# A nanobody against a Plasmodium AMMECR1 domain-containing protein

The starting design is a 117-residue nanobody that sets all three CDRs against an AMMECR1 domain-containing protein from Plasmodium. Every structure and outcome here is computed, with binding predicted from modelled interfaces rather than measured.

Target: MYSSASTSVEKTVELVNDKKDVVTELIEKKDIICSWCFDILKHELKREKYDYIPAVLEALHQKGFKIPFFVKWMKLNDMNDLGSYDYDAYELKGCIGCLSEIDILELHYYTLQSSLYDTRFDPITLKDLPYLIVTITYLFNFEECNHIYDWVIGKHGIKINFTVNKKKYSSTFLPDVASQHNFDHQTTIRKLIRKANYRGEINDELLKIIQVERYEGVNCSLTYTDYEKMKRS

Starting nanobody: QVQLQESGGGLVQAGGSLRLSCKASGIIFSISYMTWYRQAPGKERELVALITPGGSTATVDSVKGRFTISRDNVQNTVYLEMNNLKPEDTAVYYCNAKDIRDFSQYWGQGTQVTVSS

Here is the predicted structure of the unmutated complex.
């Protein structure tokens, strides 16, 4: 039975309007989904058998829903701040994801990739576990920009692409990066050019050829403290 | 240079069992994230089961309780034990390896599983 999206506020997520309604469900189920990330990591570190998929993710997988996402792990600097959701209290331990639409069950792979195999950082250990916060950032509303600065700091992540001498360059910043570092538009673009490993002069001719895609994201976080509260058996 | 060789497919009656194997070479198997996928005619390839370097697994609901993934790091082989097979399990089954350190991904050639009613 199909019903119009305009007739009821109580309609099912899969009937109403694609990606936005799915993101709403992902936010509503964030504690369950983030808990799965902790379960995956904990059992891997302990080398214990674990075979479980949350019902919400199984349902989305069965429908063929795909969404870009990143998984980020941070570790608390000071034990006196246990349970805090203040990101300034933490240091980054890993952040891996994909800008392409992927099956939500790939969250399993990216959970381990981001925690144990982000080569920028030492692998997370069992001793780290009590001090962790996990964040899943779901990405949506990808749009080509009309010009290089056609995006909003604090709202949009951006991806740049350009080609010089037949070499292709690409890099991205997630939605909160520019605001967290207090970058303006110009600084953000210059940082992205260098992040893409372009070492030439940044001049007006280069800026004219840069293609910019903007996108939005939503963060869903859970501390290990709150994960443990959820697991009371 | 990387090779994933599936074996163990074939024709089986509904309710029967098969064991698929995937022998890997040219990768560091002990740190590889191994997945079985399947593709029925006219359908997209779908994930069936996965196993981590540490031995944890995830198995999709359509086969949970019937299929079991395992690995042997000495033999560099991942297995899929398939029990109580149904006609809807008919597909080409593919082994996939992801080198979790560098994002490299490798596919086997596939093995046909046919379940007759």
């Amino acid at each position: 039975m199909y019903s119009s999206a305009s007739t009821s506020v109580e309609k099912t997520v899969e009937l109403v309007n694609d990606k936005k309604d799915v993101v709403t469900e992902l936010i509503e189920k964030k504690d369950i989904i983030c808990s799965w990330c902790f379960d995956i990591l904990k059992h891997e570190l302990k080398r214990e058998k674990y075979d479980y998929i949350p019902a919400v993710l199984e349902a989305l997988h069965q429908k063929g829903f795909k969404i870009p996402f990143f998984v980020k792990w941070m570790k608390l600097n000071d034990m006196n701040d246990l349970g805090s959701y203040d990101y300034d209290a933490y240091e980054l331990k890993g952040c891996i994801g994909c800008l392409s639409e992927i099956d939500i069950l790939e969250l399993h792979y990216y959970t381990l990739q981001s925690s144990l195999y982000d080569t920028r950082f030492d692998p997370i250990t069992l001793k780290d576990l009590p001090y962790l916060i996990v964040t899943i950032t779901y990405l949506f509303n990808f749009e080509e920009c009309n010009h290089i600065y056609d995006w909003v700091i604090g709202k949009h992540g951006i991806k740049i692409n350009f080609t010089v001498n037949k070499k292709k360059y690409s890099s991205t910043f997630l939605p909160d990066v520019a605001s967290q570092h207090n970058f303006d538009h110009q600084t953000t673009i210059r940082k992205l050019i260098r992040k893409a490993n372009y070492r030439g002069e940044i001049n007006d001719e280069l800026l004219k050829i840069i293609q910019v895609e903007r996108y939005e994201g939503v963060n869903c976080s859970l501390t290990y403290t709150d994960y443990e509260k959820m697991k009371r058996s | 240079q990387v090779q994933l060789q599936e074996s163990g497919g074939g024709l089986v009656q509904a309710g029967g069992s098969l064991r698929l194997s995937c022998k890997a070479s040219g990768i560091i198997f002990s740190i590889s994230y191994m997945t079985w996928y399947r593709q029925a005619p006219g359908k997209e390839r779908e994930l069936v089961a996965l196993i981590t370097p540490g031995g944890s697994t995830a198995t999709v609901d359509s086969v949970k309780g019937r299929f079991t993934i395992s690995r042997d790091n000495v033999q560099n082989t991942v297995y899929l034990e398939m029990n109580n097979l149904k006609p809807e399990d008919t597909a080409v089954y593919y082994c996939n390896a992801k080198d979790i350190r560098d994002f490299s991904q490798y596919w086997g050639q596939g093995t046909q599983v046919t379940v007759s009613s």

Numbering is sequential along each chain, without an antibody scheme. The binder's CDR1 and CDR3 rest on a helical face of the target that includes H108, Y109, L112 and Q113. CDR2 runs from the target's E44 along the strand carrying Y50 and D51, and the framework reaches the target's E58 and H61. Each trial modifies the best design so far, the incumbent.

## CDR2 and CDR1 against the target helices

Trial 1 is T52K, in CDR2, where the threonine hydrogen-bonds to the target's E44 and packs against E44 and L112. The change is predicted to strongly disfavor binding, and no reliable pose emerges. Lysine complements the glutamate's charge, but is probably too long for the space.

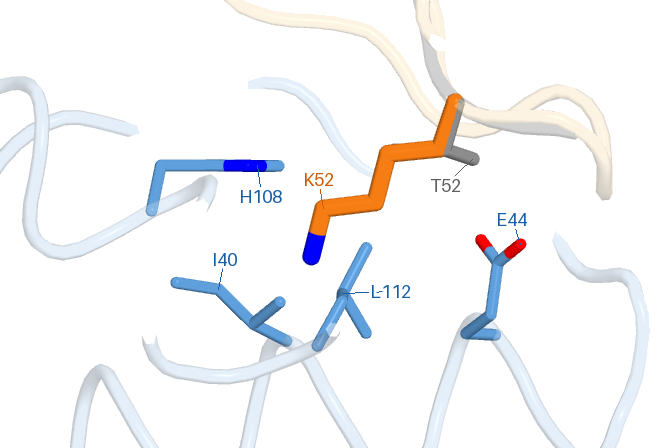
T52K laid onto the earlier pose near target I40, E44, H108 and L112, with the old side chain gray, the new one orange and target residues blue. Throughout, dashed lines are the polar contacts of just the one model drawn; only those that persist from model to model count as bonds in the text.

Trial 2, T52S, takes the methyl group off the same threonine. The variant's predicted binding is judged better, and it becomes the incumbent. Serine keeps the bond to E44 without the packing, while the binder's S56 switches its hydrogen bond from the target's E48 backbone to H108. A smaller residue may let the loop settle more comfortably.

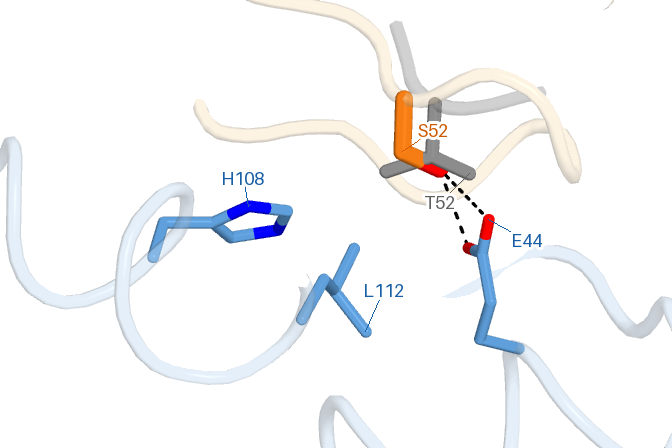
T52S beside target E44, H108 and L112.

Trial 3 is Y33F, in CDR1. The tyrosine packs on the target's H108 and Y109 and hydrogen-bonds to H108 and the Y109 backbone. Predicted binding is worse than the incumbent's. Phenylalanine keeps the packing and adds L112, but in this background that apparently does not repay the loss of the hydroxyl.

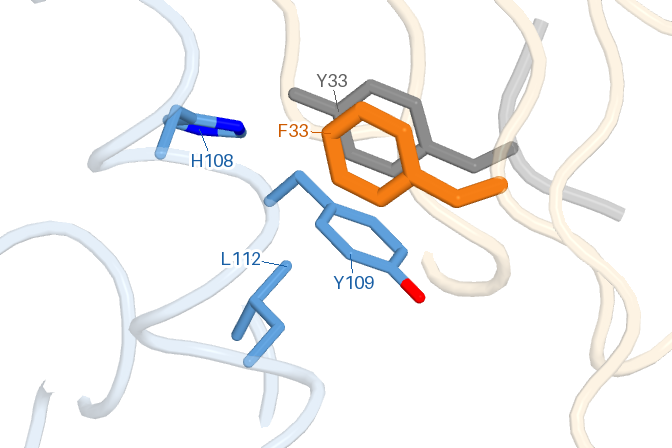
Y33F beside target H108, Y109 and L112.

Trial 4 combines S52L with R101N. The serine bonds to the target's E44, while the CDR3 arginine only grazes Q113 and Y117. Together the changes are predicted to strongly disfavor binding, and the model cannot place the binder with confidence. This trial alone cannot separate their effects.

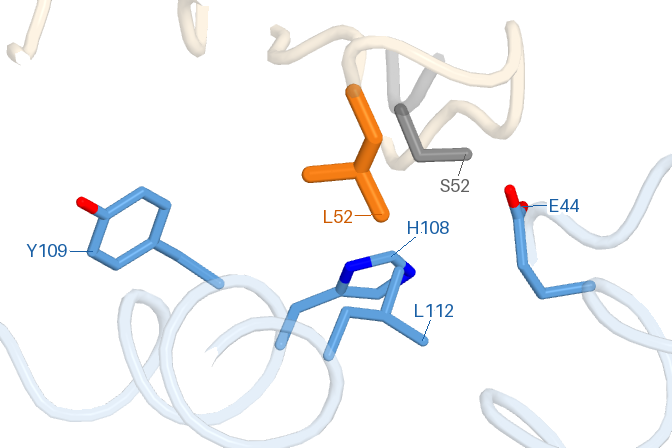
S52L beside target E44, H108, Y109 and L112.

Trial 5 makes S52L alone, again replacing the hydroxyl that meets E44. Its modelled binding is judged far worse, with no dependable pose, so leucine suffices to explain the previous result. Taken with lysine, it suggests that position 52 needs a small hydrogen-bonding side chain.

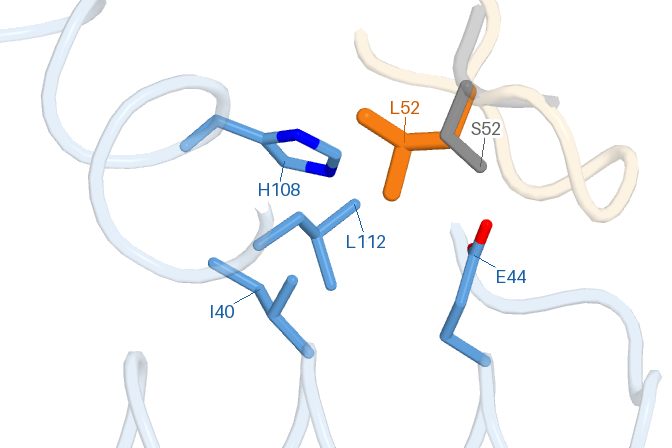
S52L laid onto the earlier pose near target I40, E44, H108 and L112.

## CDR2 and the target strand

Trial 6, A58R, replaces an alanine packed against the target's I53. Predicted binding falls far below the incumbent's, and the pose is uncertain. A long, charged side chain probably cannot fit where a methyl group sat.

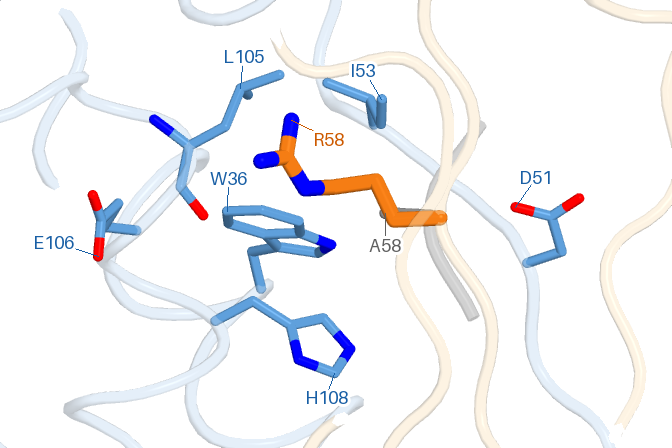
A58R laid onto the earlier pose near target W36, D51, I53, L105, E106 and H108.

Trial 7 is P53F, at a CDR2 proline that only brushes the target's E44, R47 and Y117. The change is predicted to disfavor binding. The new ring packs on L112 and Y117, and the binder's K64 gains a hydrogen bond to the target's D51 backbone, but the binder's T57 loses its hydrogen bond and packing with D51. The added bulk, or the loss of proline's rigidity, may shift the loop along the strand.

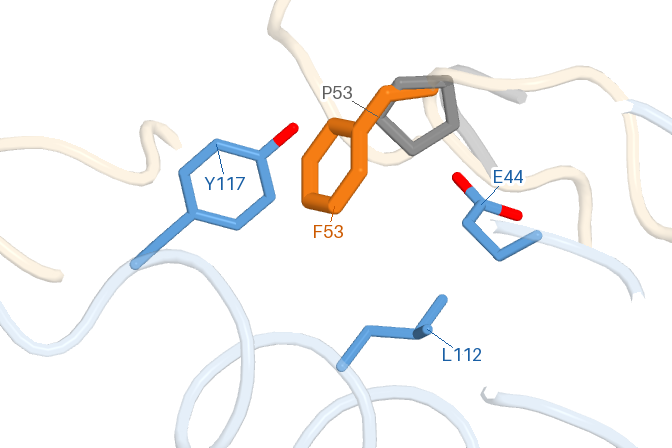
P53F beside target E44, L112 and Y117.

## The helical face and neighboring strands

Trial 8 pairs Y33P with F103L, replacing the tyrosine on the target's H108 and Y109 and the CDR3 phenylalanine on I96 and Q113. The variant's predicted binding is judged far worse, and it finds no convincing pose. Proline removes the ring and hydroxyl and constrains the backbone, a plausible cause, though leucine may contribute.

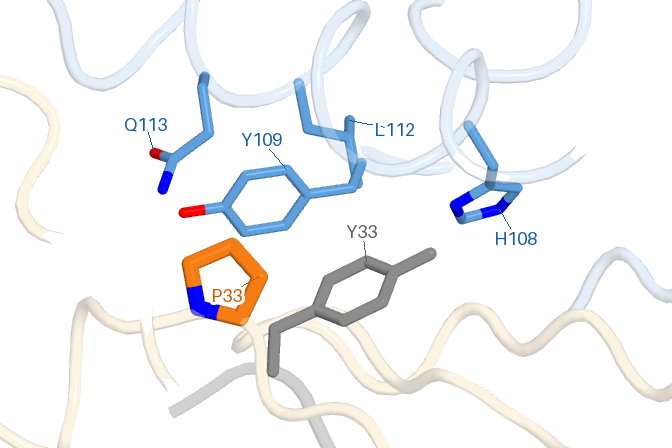
Y33P beside target H108, Y109, L112 and Q113.

Trial 9 makes A58G and T59D. The alanine packs on the target's I53, and the threonine's backbone hydrogen-bonds to D51. Binding is expected to be far worse than the incumbent's. Both new residues make only glancing contact, and the binder's Y33 loses its bond to the Y109 backbone. Glycine has no side chain to pack, and aspartate may be repelled by the target's D51 and E58; either could be responsible.

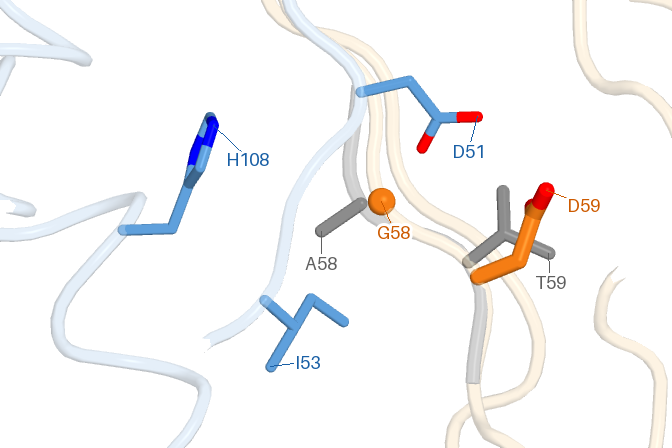
A58G and T59D beside target D51, I53 and H108.

Trial 10 makes K98M and D99N in CDR3. The lysine forms a salt bridge with the target's E106 and packs on Y109, which the aspartate scarcely reaches. The pair is predicted to strongly disfavor binding, leaving no trustworthy pose. Losing the salt bridge is the likelier cause, although neither change is tested alone.

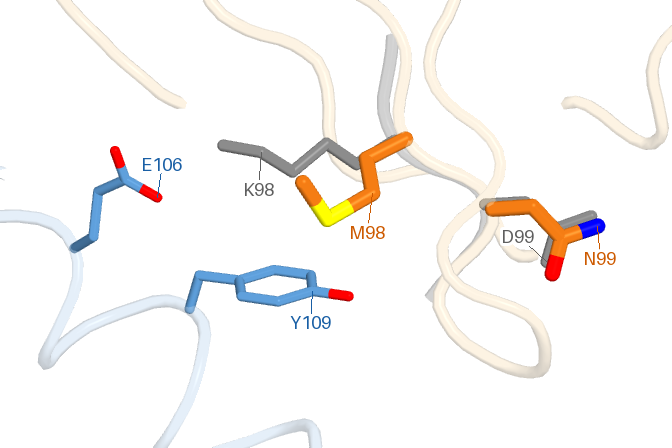
K98M and D99N beside target E106 and Y109.

Trial 11 combines Y33R with F103L, again replacing the rings that lie on the target's H108 and Y109 and on I96 and Q113. Its computed binding is judged far worse, and the placement is unreliable. Arginine may be a poor substitute for a ring against this helix, but F103L, shared with trial 8, clouds the interpretation.

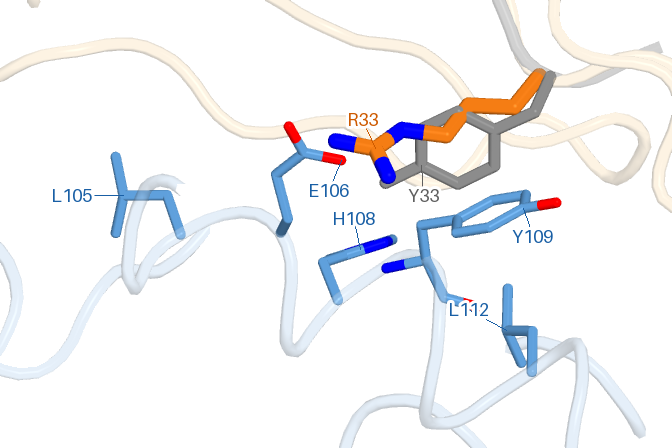
Y33R laid onto the earlier pose near target L105, E106, H108, Y109 and L112.

Trial 12 makes D99V and I100M. The aspartate lies at the fringe of the target's Y109; the isoleucine packs on Y109, L112, Q113 and Y117, with a backbone hydrogen bond to Q113. Predicted binding is better than the incumbent's, and both changes are carried forward alongside T52S. Valine makes no persistent contact and methionine keeps the same partners, so the contacts do not explain the gain. Flexible methionine might fit more snugly, or removing a negative charge might help.

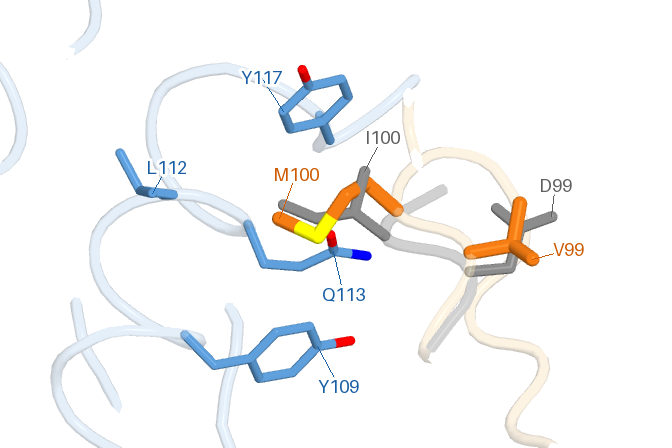
D99V and I100M beside target Y109, L112, Q113 and Y117.

Trial 13 repeats Y33F on the new incumbent, whose tyrosine still packs and hydrogen-bonds at the target's H108 and Y109. The change is predicted to be roughly neutral for binding and is not kept. The ring still packs, and the backbone of the binder's framework L47 gains a hydrogen bond to the target's H61, perhaps offsetting the missing hydroxyl. Compared with trial 3, this suggests the hydroxyl's value depends on the background.

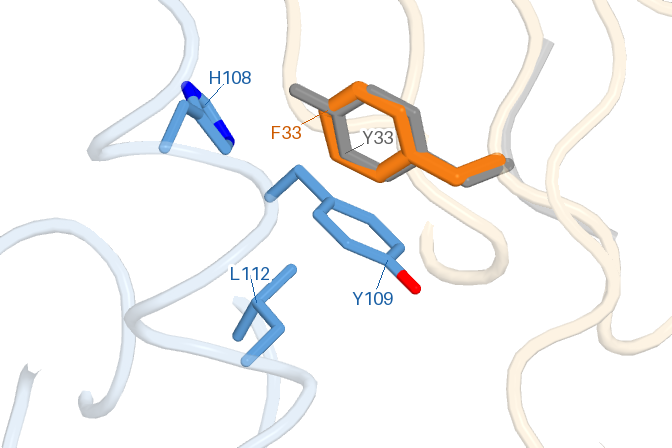
Y33F beside target H108, Y109 and L112.

Trial 14 pairs I31E in CDR1 with F103H. The isoleucine packs on the target's Y117, and the phenylalanine on I96 and Q113. The variant's predicted binding is judged about equivalent, so the incumbent stays. Glutamate makes no lasting contact. Histidine gives up I96 but packs on and hydrogen-bonds to Q113, and the binder's R101 now packs on Y117. These gains and losses may cancel.

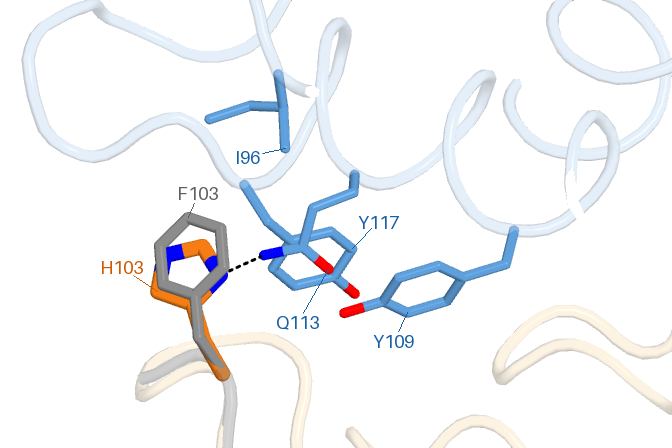
F103H beside target I96, Y109, Q113 and Y117.

Trial 15 makes Y33R alone, replacing the tyrosine on the target's H108 and Y109. Modelled binding is far worse than the incumbent's, without a credible pose. Arginine is therefore damaging even without F103L. Since phenylalanine preserves the pose, the aromatic ring seems to be what this site chiefly needs.

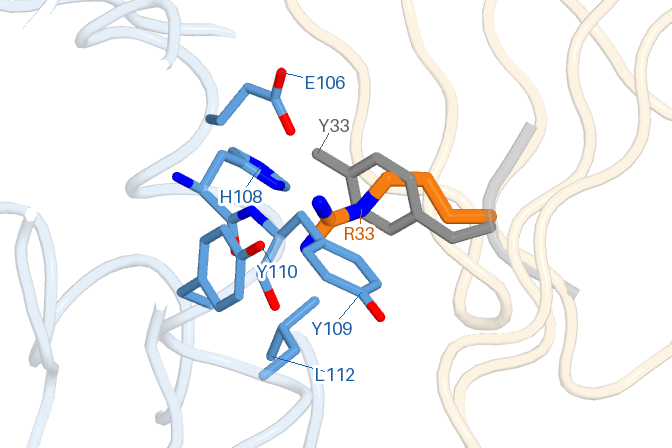
Y33R laid onto the earlier pose near target E106, H108, Y109, Y110 and L112.

## CDR2 between helices and strand

Trial 16 is S56V, at the serine that hydrogen-bonds to the target's H108. The change is predicted to favor binding and is kept. Valine packs against the target's H43, E44, Y50 and H108, probably filling a ring-lined hollow better than serine does. Elsewhere, the binder's K64 gains a salt bridge with the target's D51, while the binder's V60 leaves the target's H61.

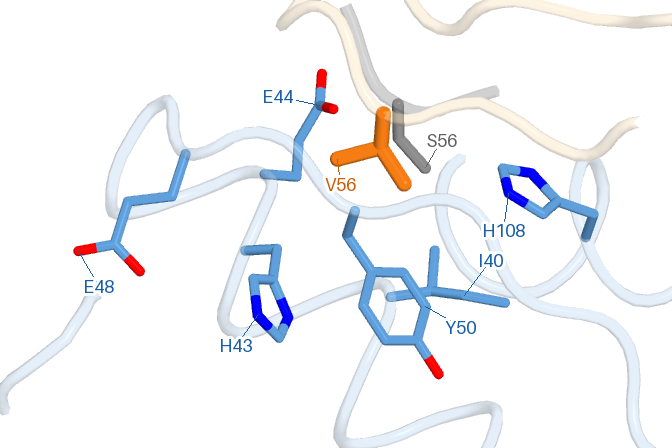
S56V among target I40, H43, E44, E48, Y50 and H108.

## The whole interface

The best design carries T52S, S56V, D99V and I100M. Its predicted binding is far better than that of the start, and its interface is modelled with confidence.

Final nanobody: QVQLQESGGGLVQAGGSLRLSCKASGIIFSISYMTWYRQAPGKERELVALISPGGVTATVDSVKGRFTISRDNVQNTVYLEMNNLKPEDTAVYYCNAKVMRDFSQYWGQGTQVTVSS

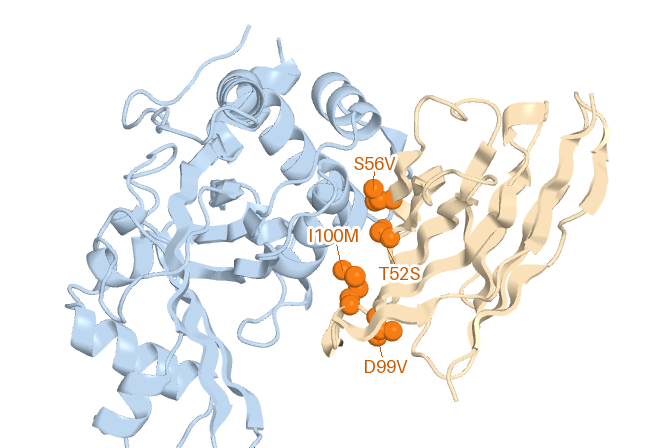
The final complex, with the target pale blue, the binder pale orange and side chains that differ from the start as orange spheres.

On the target's helical face, the predictions favor an aromatic residue at binder position 33, preferably tyrosine, against H108 and Y109. They also favor keeping K98 opposite the target's E106 and a hydrophobic side chain at 100 across Y109, L112, Q113 and Y117, although the evidence for both comes from paired changes. Methionine at 100 is favored only as tested, together with valine at 99. Binder positions 31 and 103 appear more forgiving.

In CDR2, the predictions favor compact residues: serine at 52 for the target's E44, proline at 53, valine at 56 against the target's H43, Y50 and H108, and alanine at 58 against the target's I53. The binder's T57 and T59 hold the target strand through hydrogen bonds, with K64 meeting the acidic D51. They disfavor bulky side chains at 52, 53 and 58, arginine at 33, and glycine at 58 combined with aspartate at 59. Even beside the target's acidic residues, a positive charge seems useful only where there is room for it.